The binding site on the Idiomarina pilus assembly protein PilF posed a problem of mixed chemistry. Its largely helical surface placed leucines, valines and alanines among asparagines, glutamines and basic residues, so a binder had to cover nonpolar patches without stranding polar groups that would otherwise hydrogen-bond to water. A 67-residue minibinder, with three helices and an N-terminal loop, was varied against this surface. All structures and effects on binding described here were computed, and experiments would be needed to confirm them.

The target sequence was: MRAALLLIALALMGCTASSNDPLPVSKDVRLQLGVAYLNKGRLELAKPHLQAAMKRNPRSLNALFALAQWHLAANETDSALSLYQQALSWQPMSGALYNNYAVALCMAGEWEKALGYFDKVRLDTQYPFHTKSQQNRARCEKNKGHYASQP

The starting binder sequence was: MWDFNGFVFEGYNLLSKYFKREDRPQIDRARKIVDGLYEKYKDDEKAMEVINAFYDLFELYDVLTED

The predicted pose of the binder on its target:
Amino acid sequence: MRAALLLIALALMGCTASSNDPLPVSKDVRLQLGVAYLNKGRLELAKPHLQAAMKRNPRSLNALFALAQWHLAANETDSALSLYQQALSWQPMSGALYNNYAVALCMAGEWEKALGYFDKVRLDTQYPFHTKSQQNRARCEKNKGHYASQP
Amino acid sequence: MWDFNGFVFEGYNLLSKYFKREDRPQIDRARKIVDGLYEKYKDDEKAMEVINAFYDLFELYDVLTED
């Protein structure tokens, strides 16, 4: 009963709410399905759902973050960076965007640019995960130091 | 592990908490109802938007409840 009621509620909310919904959970079922497949490591199954979610709401940061992470999982780092760069023009003060872009930059070996965007996270005083972002920053500095010490 | 942030992944964690394998008989019953609606309304574009949303929800249940 509980799961069936939840499924009905999600479908009704998806029919009546925009993809820019102020609720903390996205109501785009295809986005949720794409994220579920992504988290299960089923990249080819995730892709069409994530692409459909982006097409339905091209300015959704949640859809953009999921598709960018799909690209990173597929070793398509430049595509992920392009999505993040595009989003920077929409959301000039998003701690989540700064953190996620900085992580992707660090994975790409763009050390100084990544550290610069980690430093920008503090500009979003509404961002609740500063401690986790600082941990990411420290990991990026460690990776930079390890790379620099390689012969 | 890197900590990517966004409420879409908080949504995944929340949905995983509420979708339970013990609800499969109810989900199967709902799927049969939607199958009947599909046969009746498959040429109705607006009805098919709702019907396809239910099929996507059933697929989500399957993914979230697999091992």

Each mutant was made from the best design so far and compared with it, and only changes that brought a predicted gain were carried forward.

Asparagine in place of Leu60, in the binder's third helix, caused a large predicted loss. The leucine had rested against target Gln32 and Leu33, whereas the mutant could not be placed on PilF with any confidence. A short polar amide was probably a poor substitute for an aliphatic side chain there, although no reliable structure was available to show why.

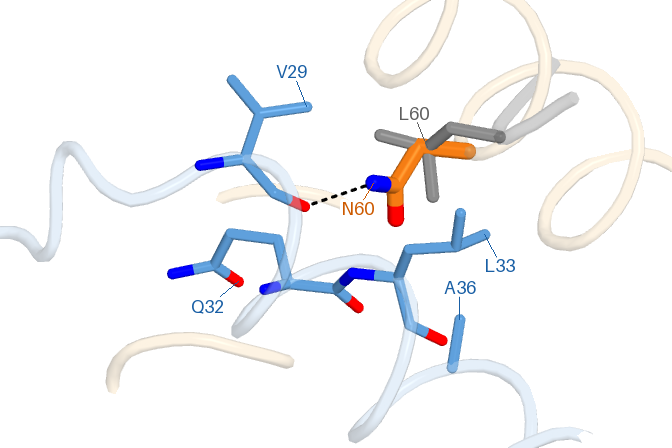
Asparagine in place of Leu60 near target Val29, Gln32, Leu33 and Ala36, with the old side chain gray, the new one orange and target residues blue. These views use one predicted model apiece and draw its polar contacts as dashes; some don't hold up in repeat predictions, and the text doesn't count them.

Leucine in place of Phe4, in the N-terminal loop, left predicted binding about the same. The ring had touched target Gln69, Leu72, Asn100 and Val103, and leucine reached all but Leu72. A smaller hydrophobic group thus seemed able to do much of the ring's work.

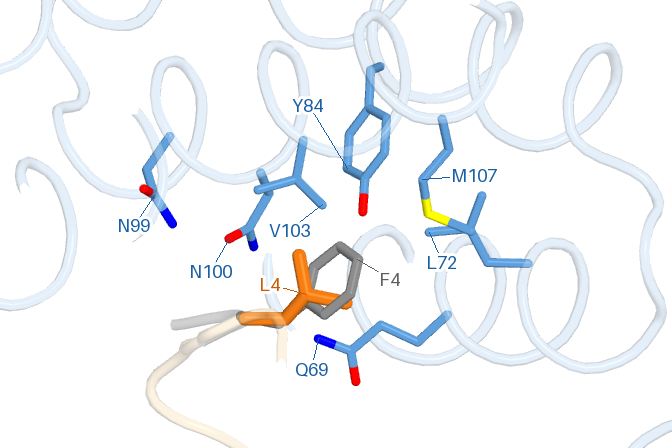
Leucine in place of Phe4, among target Gln69, Leu72, Asn100 and Val103.

With phenylalanine in place of Tyr12, in the first helix, the prediction hardly moved. The ring remained against target Ala36 and Asn39 but left Val35, while binder Asn5 acquired a hydrogen bond to target Asn99. The tyrosine hydroxyl appeared to be dispensable.

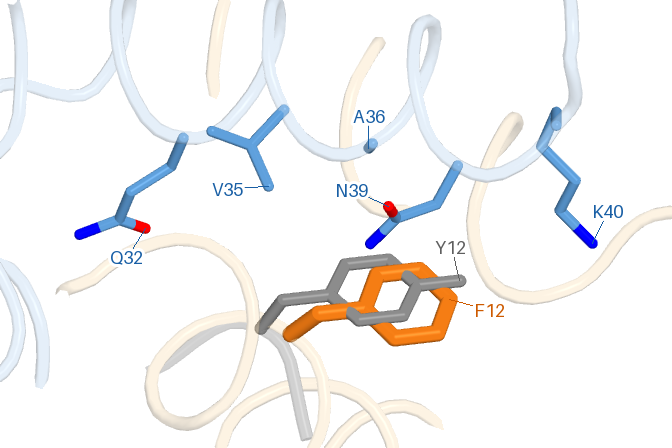
Phenylalanine in place of Tyr12, beside target Val35, Ala36 and Asn39.

Leucine in place of Tyr18, further along the first helix, produced a predicted gain and was carried forward. Tyrosine had lain against target Leu6, whereas leucine only grazed target Leu5. Elsewhere, binder Asn5 formed a hydrogen bond to target Asn99 and binder Glu22 met target Arg2, while binder Phe7, Phe19 and Phe54 lost their packing against target Asn62, Leu7 and Ala11, respectively. Since leucine itself made so little contact, the smaller side chain may have helped by letting the surrounding interface settle differently.

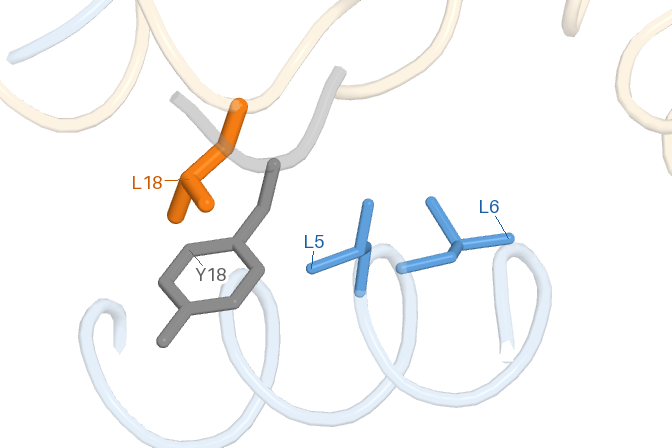
Leucine in place of Tyr18, near target Leu5 and Leu6.

A double mutant with methionine in place of Trp2 and glutamate in place of Asp56 was predicted to be neutral. In the loop, methionine retained tryptophan's contacts with target Val103, Cys106, Asn136, Arg139 and Cys140, but not Met107. In the third helix, the longer acid left target Val29 and formed a salt bridge with target Arg30. Binder Asn5 lost its hydrogen bond to target Asn99 and its packing against target Tyr127, and the backbone of binder Phe7 released target Asn62. The two changes could each have been harmless, or their effects could have cancelled.

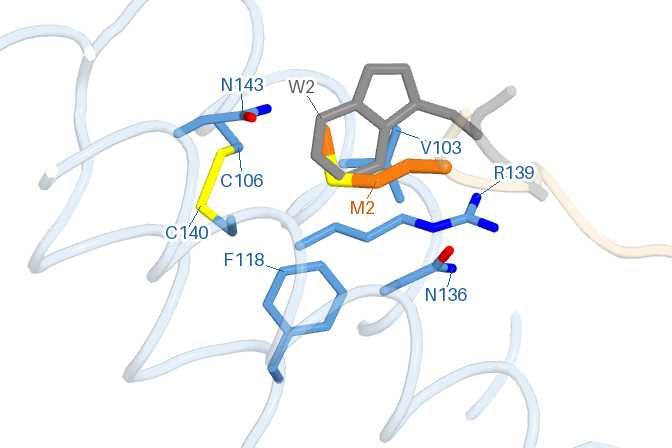
Methionine in place of Trp2, among target Val103, Cys106, Asn136, Arg139 and Cys140.

Asparagine in place of Asp23, in the second helix, led to a predicted loss. Aspartate had formed a salt bridge with target Arg2, but the neutral amide found no lasting partner. The binder shifted, separating its Glu22 from target Arg2 and its Leu57 from target Leu10. Removing the charge may have prompted this movement, but the loss could not be assigned to the salt bridge alone.

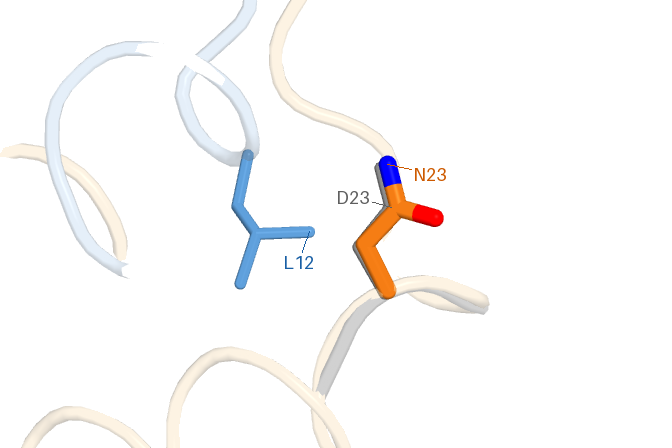
Asparagine in place of Asp23, with target Leu12 drawn and the old binder laid onto the new pose.

Leucine in place of Tyr12 made no appreciable difference to the prediction. It preserved the first helix's contacts with target Val35 and Ala36 but fell short of Asn39. Binder Phe19 picked up target Leu7, and binder Phe54 target Ile8 and Ala11, while binder Phe9 and Glu22 lost packing against target Phe65 and Arg2, respectively. Together with the phenylalanine mutant, this suggested that nonpolar bulk sufficed at position 12, with or without a ring.

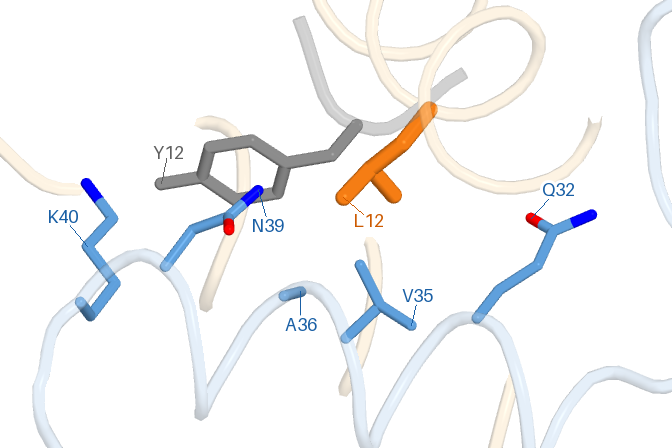
Leucine in place of Tyr12, beside target Val35, Ala36 and Asn39.

For phenylalanine in place of Leu60, the outcome was a predicted loss. The ring kept leucine's contacts with target Gln32 and Leu33 and also reached target Met13 and Ala36, so wider contact did not mean a better fit. With both a polar and an aromatic replacement faring worse, this site seemed to select for leucine's shape as well as its hydrophobicity.

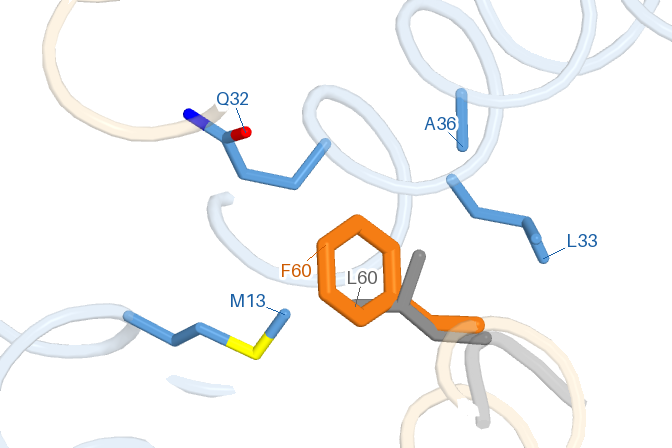
Phenylalanine in place of Leu60, among target Met13, Gln32, Leu33 and Ala36.

Tyrosine in place of Leu64, near the end of the third helix, gave a predicted loss. Leucine had only brushed target Ala36, and tyrosine settled against it, but binder Asn5 lost its hydrogen bond to target Asn99 and binder Glu22 its packing against target Arg2. Accommodating the larger ring may have disturbed other parts of the interface.

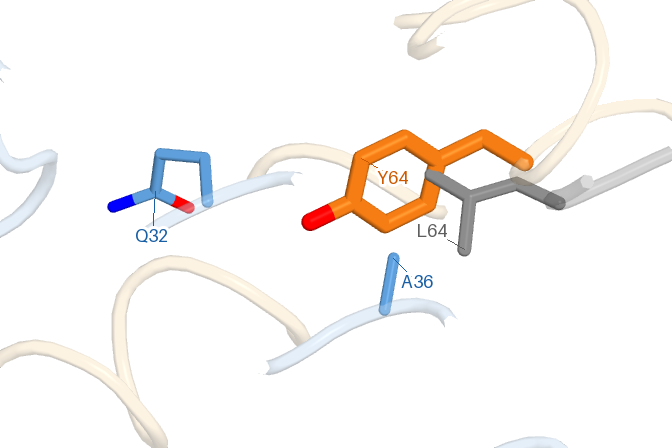
Tyrosine in place of Leu64, near target Gln32 and Ala36.

Phenylalanine in place of Leu57, in the third helix, yielded neither a predicted gain nor a loss. The side chain's contact moved from target Leu10 to target Leu6, about one helical turn away. Exchanging one nonpolar contact for another was plausibly an even trade.

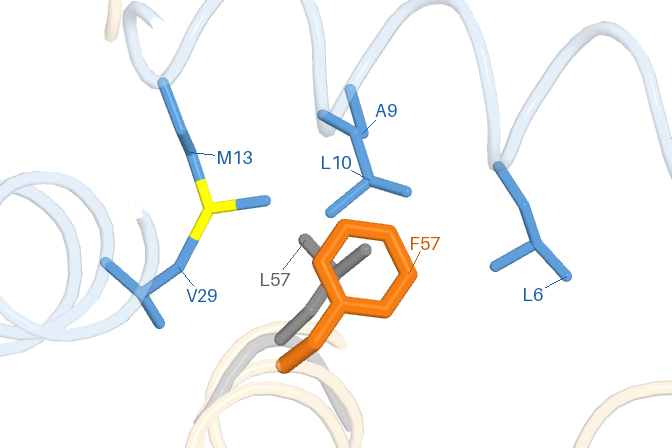
Phenylalanine in place of Leu57, near target Leu6, Leu10 and Val29.

Glutamate in place of Asp3, in the N-terminal loop, brought a predicted gain and joined Leu18 in the best design so far. Both acids lay against target Lys132 and made backbone hydrogen bonds to target Asn99 and Asn136, and the only other difference was that binder Leu57 left target Leu10. The contacts therefore did not explain the gain. The extra methylene might have positioned the charge more favorably near the lysine, though no salt bridge was seen.

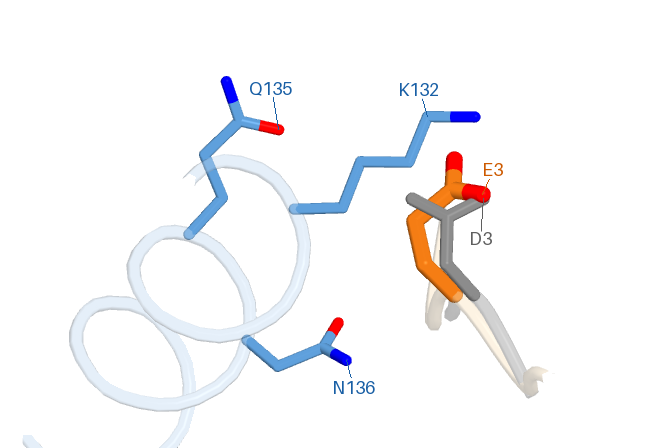
Glutamate in place of Asp3, beside target Lys132, Gln135 and Asn136.

Phenylalanine in place of Leu57, now tested alongside Glu3, left the prediction essentially unchanged. In this design leucine had rested on target Leu6, while the ring only skimmed target Leu10 and Val29. The exact nonpolar partner of position 57 appeared to matter little.

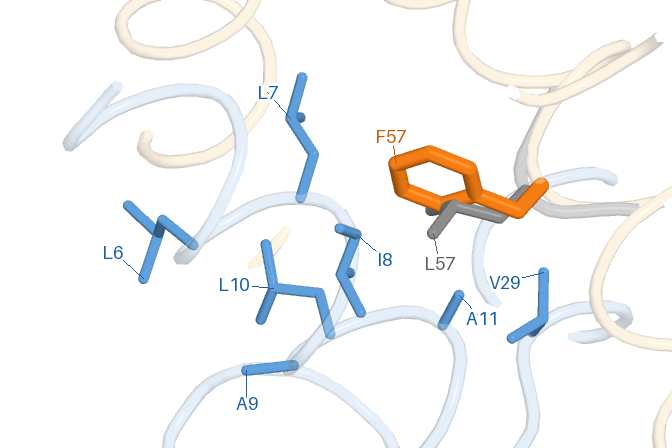
Phenylalanine in place of Leu57, with target Leu6, Leu7, Leu10, Ala11 and Val29.

Leucine in place of Phe19, in the loop after the first helix, resulted in a predicted loss. Neither side chain held a persistent contact with PilF, so the effect was probably indirect, perhaps through the shape of the loop. Binder Leu15 parted from target Gln32, and target Arg2 lost its salt bridge to binder Glu22 and its packing with binder Asp23. New contacts from binder Val8 and Leu57 to target Val35 and Val29, respectively, apparently did not compensate.

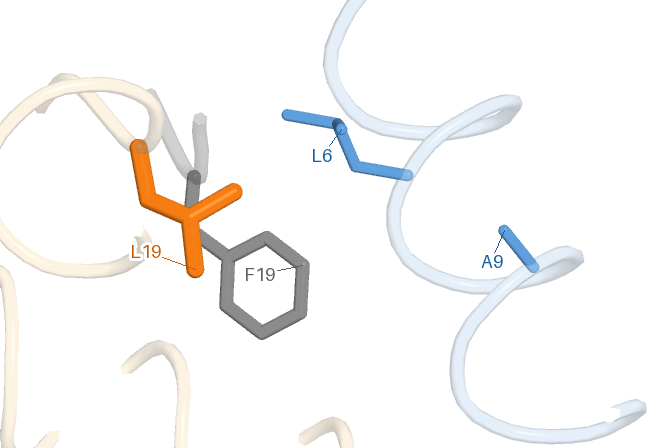
Leucine in place of Phe19, near target Leu6 and Ala9.

Glutamine in place of Phe7, combined with histidine in place of Val8, produced a predicted loss. At the start of the first helix, phenylalanine had made only glancing contact with target Leu23, Pro24 and Asn62, whereas valine had sat against target Leu31 and Asn62 and bonded to the latter through its backbone. Neither new residue engaged PilF steadily, and the binder shifted, its Asn5 losing the bond to target Asn99 and its Phe9 leaving target Phe65. Replacing the compact valine was a plausible cause, but neither change was tested alone.

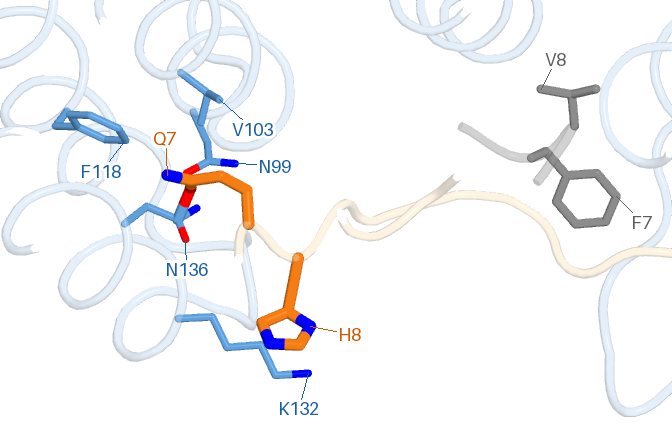
Glutamine in place of Phe7 and histidine in place of Val8, with target Asn99, Val103, Lys132 and Asn136 drawn and the old binder laid onto the new pose.

With glycine in place of Asp23, the predicted loss was large. Glycine made no stable contact, the pose shifted, and target Arg2 lost its salt bridges to binder positions 22 and 23, although binder Val8 gained target Val35. Glycine's flexibility may also have loosened the second helix, which would explain a heavier penalty than asparagine incurred.

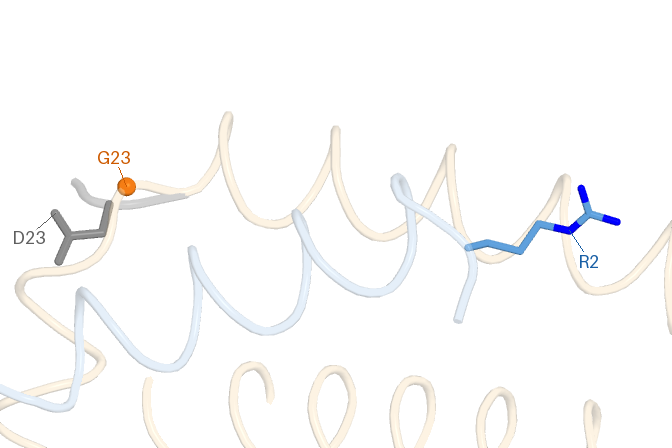
Glycine in place of Asp23, shown with target Arg2.

Aspartate in place of Glu66, in the C-terminal tail, had little predicted effect. The shorter acid exchanged a salt bridge with target Arg42 for a backbone hydrogen bond to target Lys40. Binder Glu22 and Asp23 also lost their salt bridges to target Arg2, which suggested that these ion pairs were not essential.

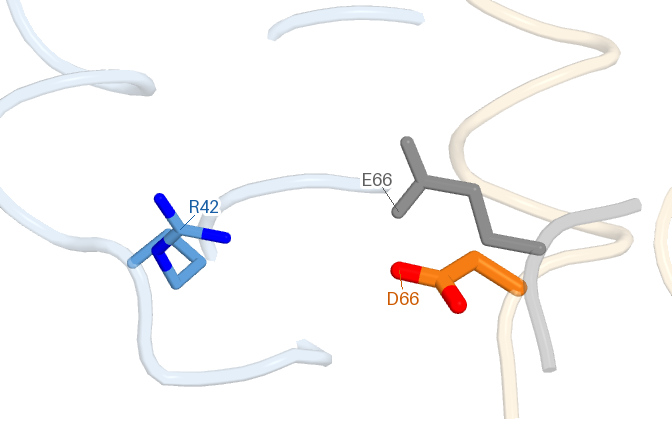
Aspartate in place of Glu66, shown with target Arg42.

Tyrosine in place of Asp23 left predicted binding level with the best design so far. The salt bridge to target Arg2 disappeared and tyrosine found no consistent partner, but the binder adopted a different pose. That arrangement may have compensated, and it showed that losing the charge was not a sufficient explanation for the asparagine and glycine results.

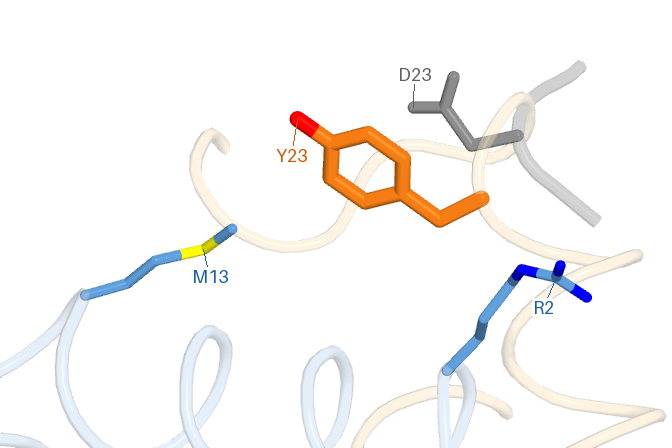
Tyrosine in place of Asp23, shown with target Arg2 and Met13.

Glutamate in place of Phe7, together with tyrosine in place of Asp56, gave a predicted gain, and both changes were kept. Where phenylalanine had touched PilF only lightly, Glu7 made a backbone hydrogen bond to target Asn62. Tyr56 retained aspartate's contacts with target Val29 and Leu33 and extended to Arg30 and His49. Binder Leu18 and Phe19 met target Leu6 and Leu7, respectively, binder Asp23 moved from target Arg2 to Ala3, and binder Asn5 left target Phe129. A ring probably suited the largely nonpolar patch better than a carboxylate, and glutamate may have suited a lightly engaged position, but the credit could not be divided.

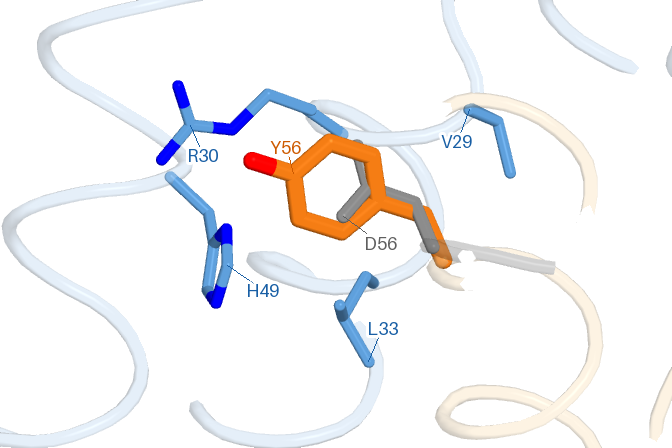
Tyrosine in place of Asp56, among target Val29, Arg30, Leu33 and His49.

This mutant, carrying Glu3, Glu7, Leu18 and Tyr56, was the best design overall, with a confidently modelled interface and a large predicted gain over the start.

Its sequence was: MWEFNGEVFEGYNLLSKLFKREDRPQIDRARKIVDGLYEKYKDDEKAMEVINAFYYLFELYDVLTED

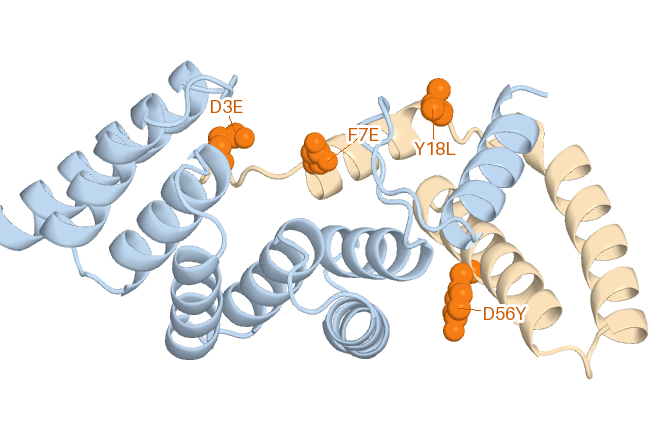
The whole final complex, with the target pale blue, the binder pale orange and side chains that differ from the start as orange spheres.

Taken together, the predictions favored an N-terminal loop that combined hydrophobic side chains at positions 2 and 4, around target Val103, with hydrogen bonds from binder positions 3 and 5 to target Asn99, Asn100 and Asn136. Glutamate was preferred to aspartate at position 3. In the binder's first helix, Val8, Phe9 and an aromatic or aliphatic residue at position 12 covered the region around target Val35, and leucine was preferred to tyrosine at position 18. In the third helix, the predictions favored leucine at position 60 against target Gln32 and Leu33, accepted leucine or phenylalanine at 57, and rewarded tyrosine at 56 when it came with glutamate at 7.

They disfavored asparagine or phenylalanine at binder position 60, tyrosine at 64, leucine at 19, glutamine at 7 paired with histidine at 8, and asparagine or especially glycine at 23. As modelled, PilF was best served by nonpolar side chains sized to its helical patches and by hydrogen-bond partners for its asparagines, while extra contacts or individual salt bridges were unreliable guides to a gain.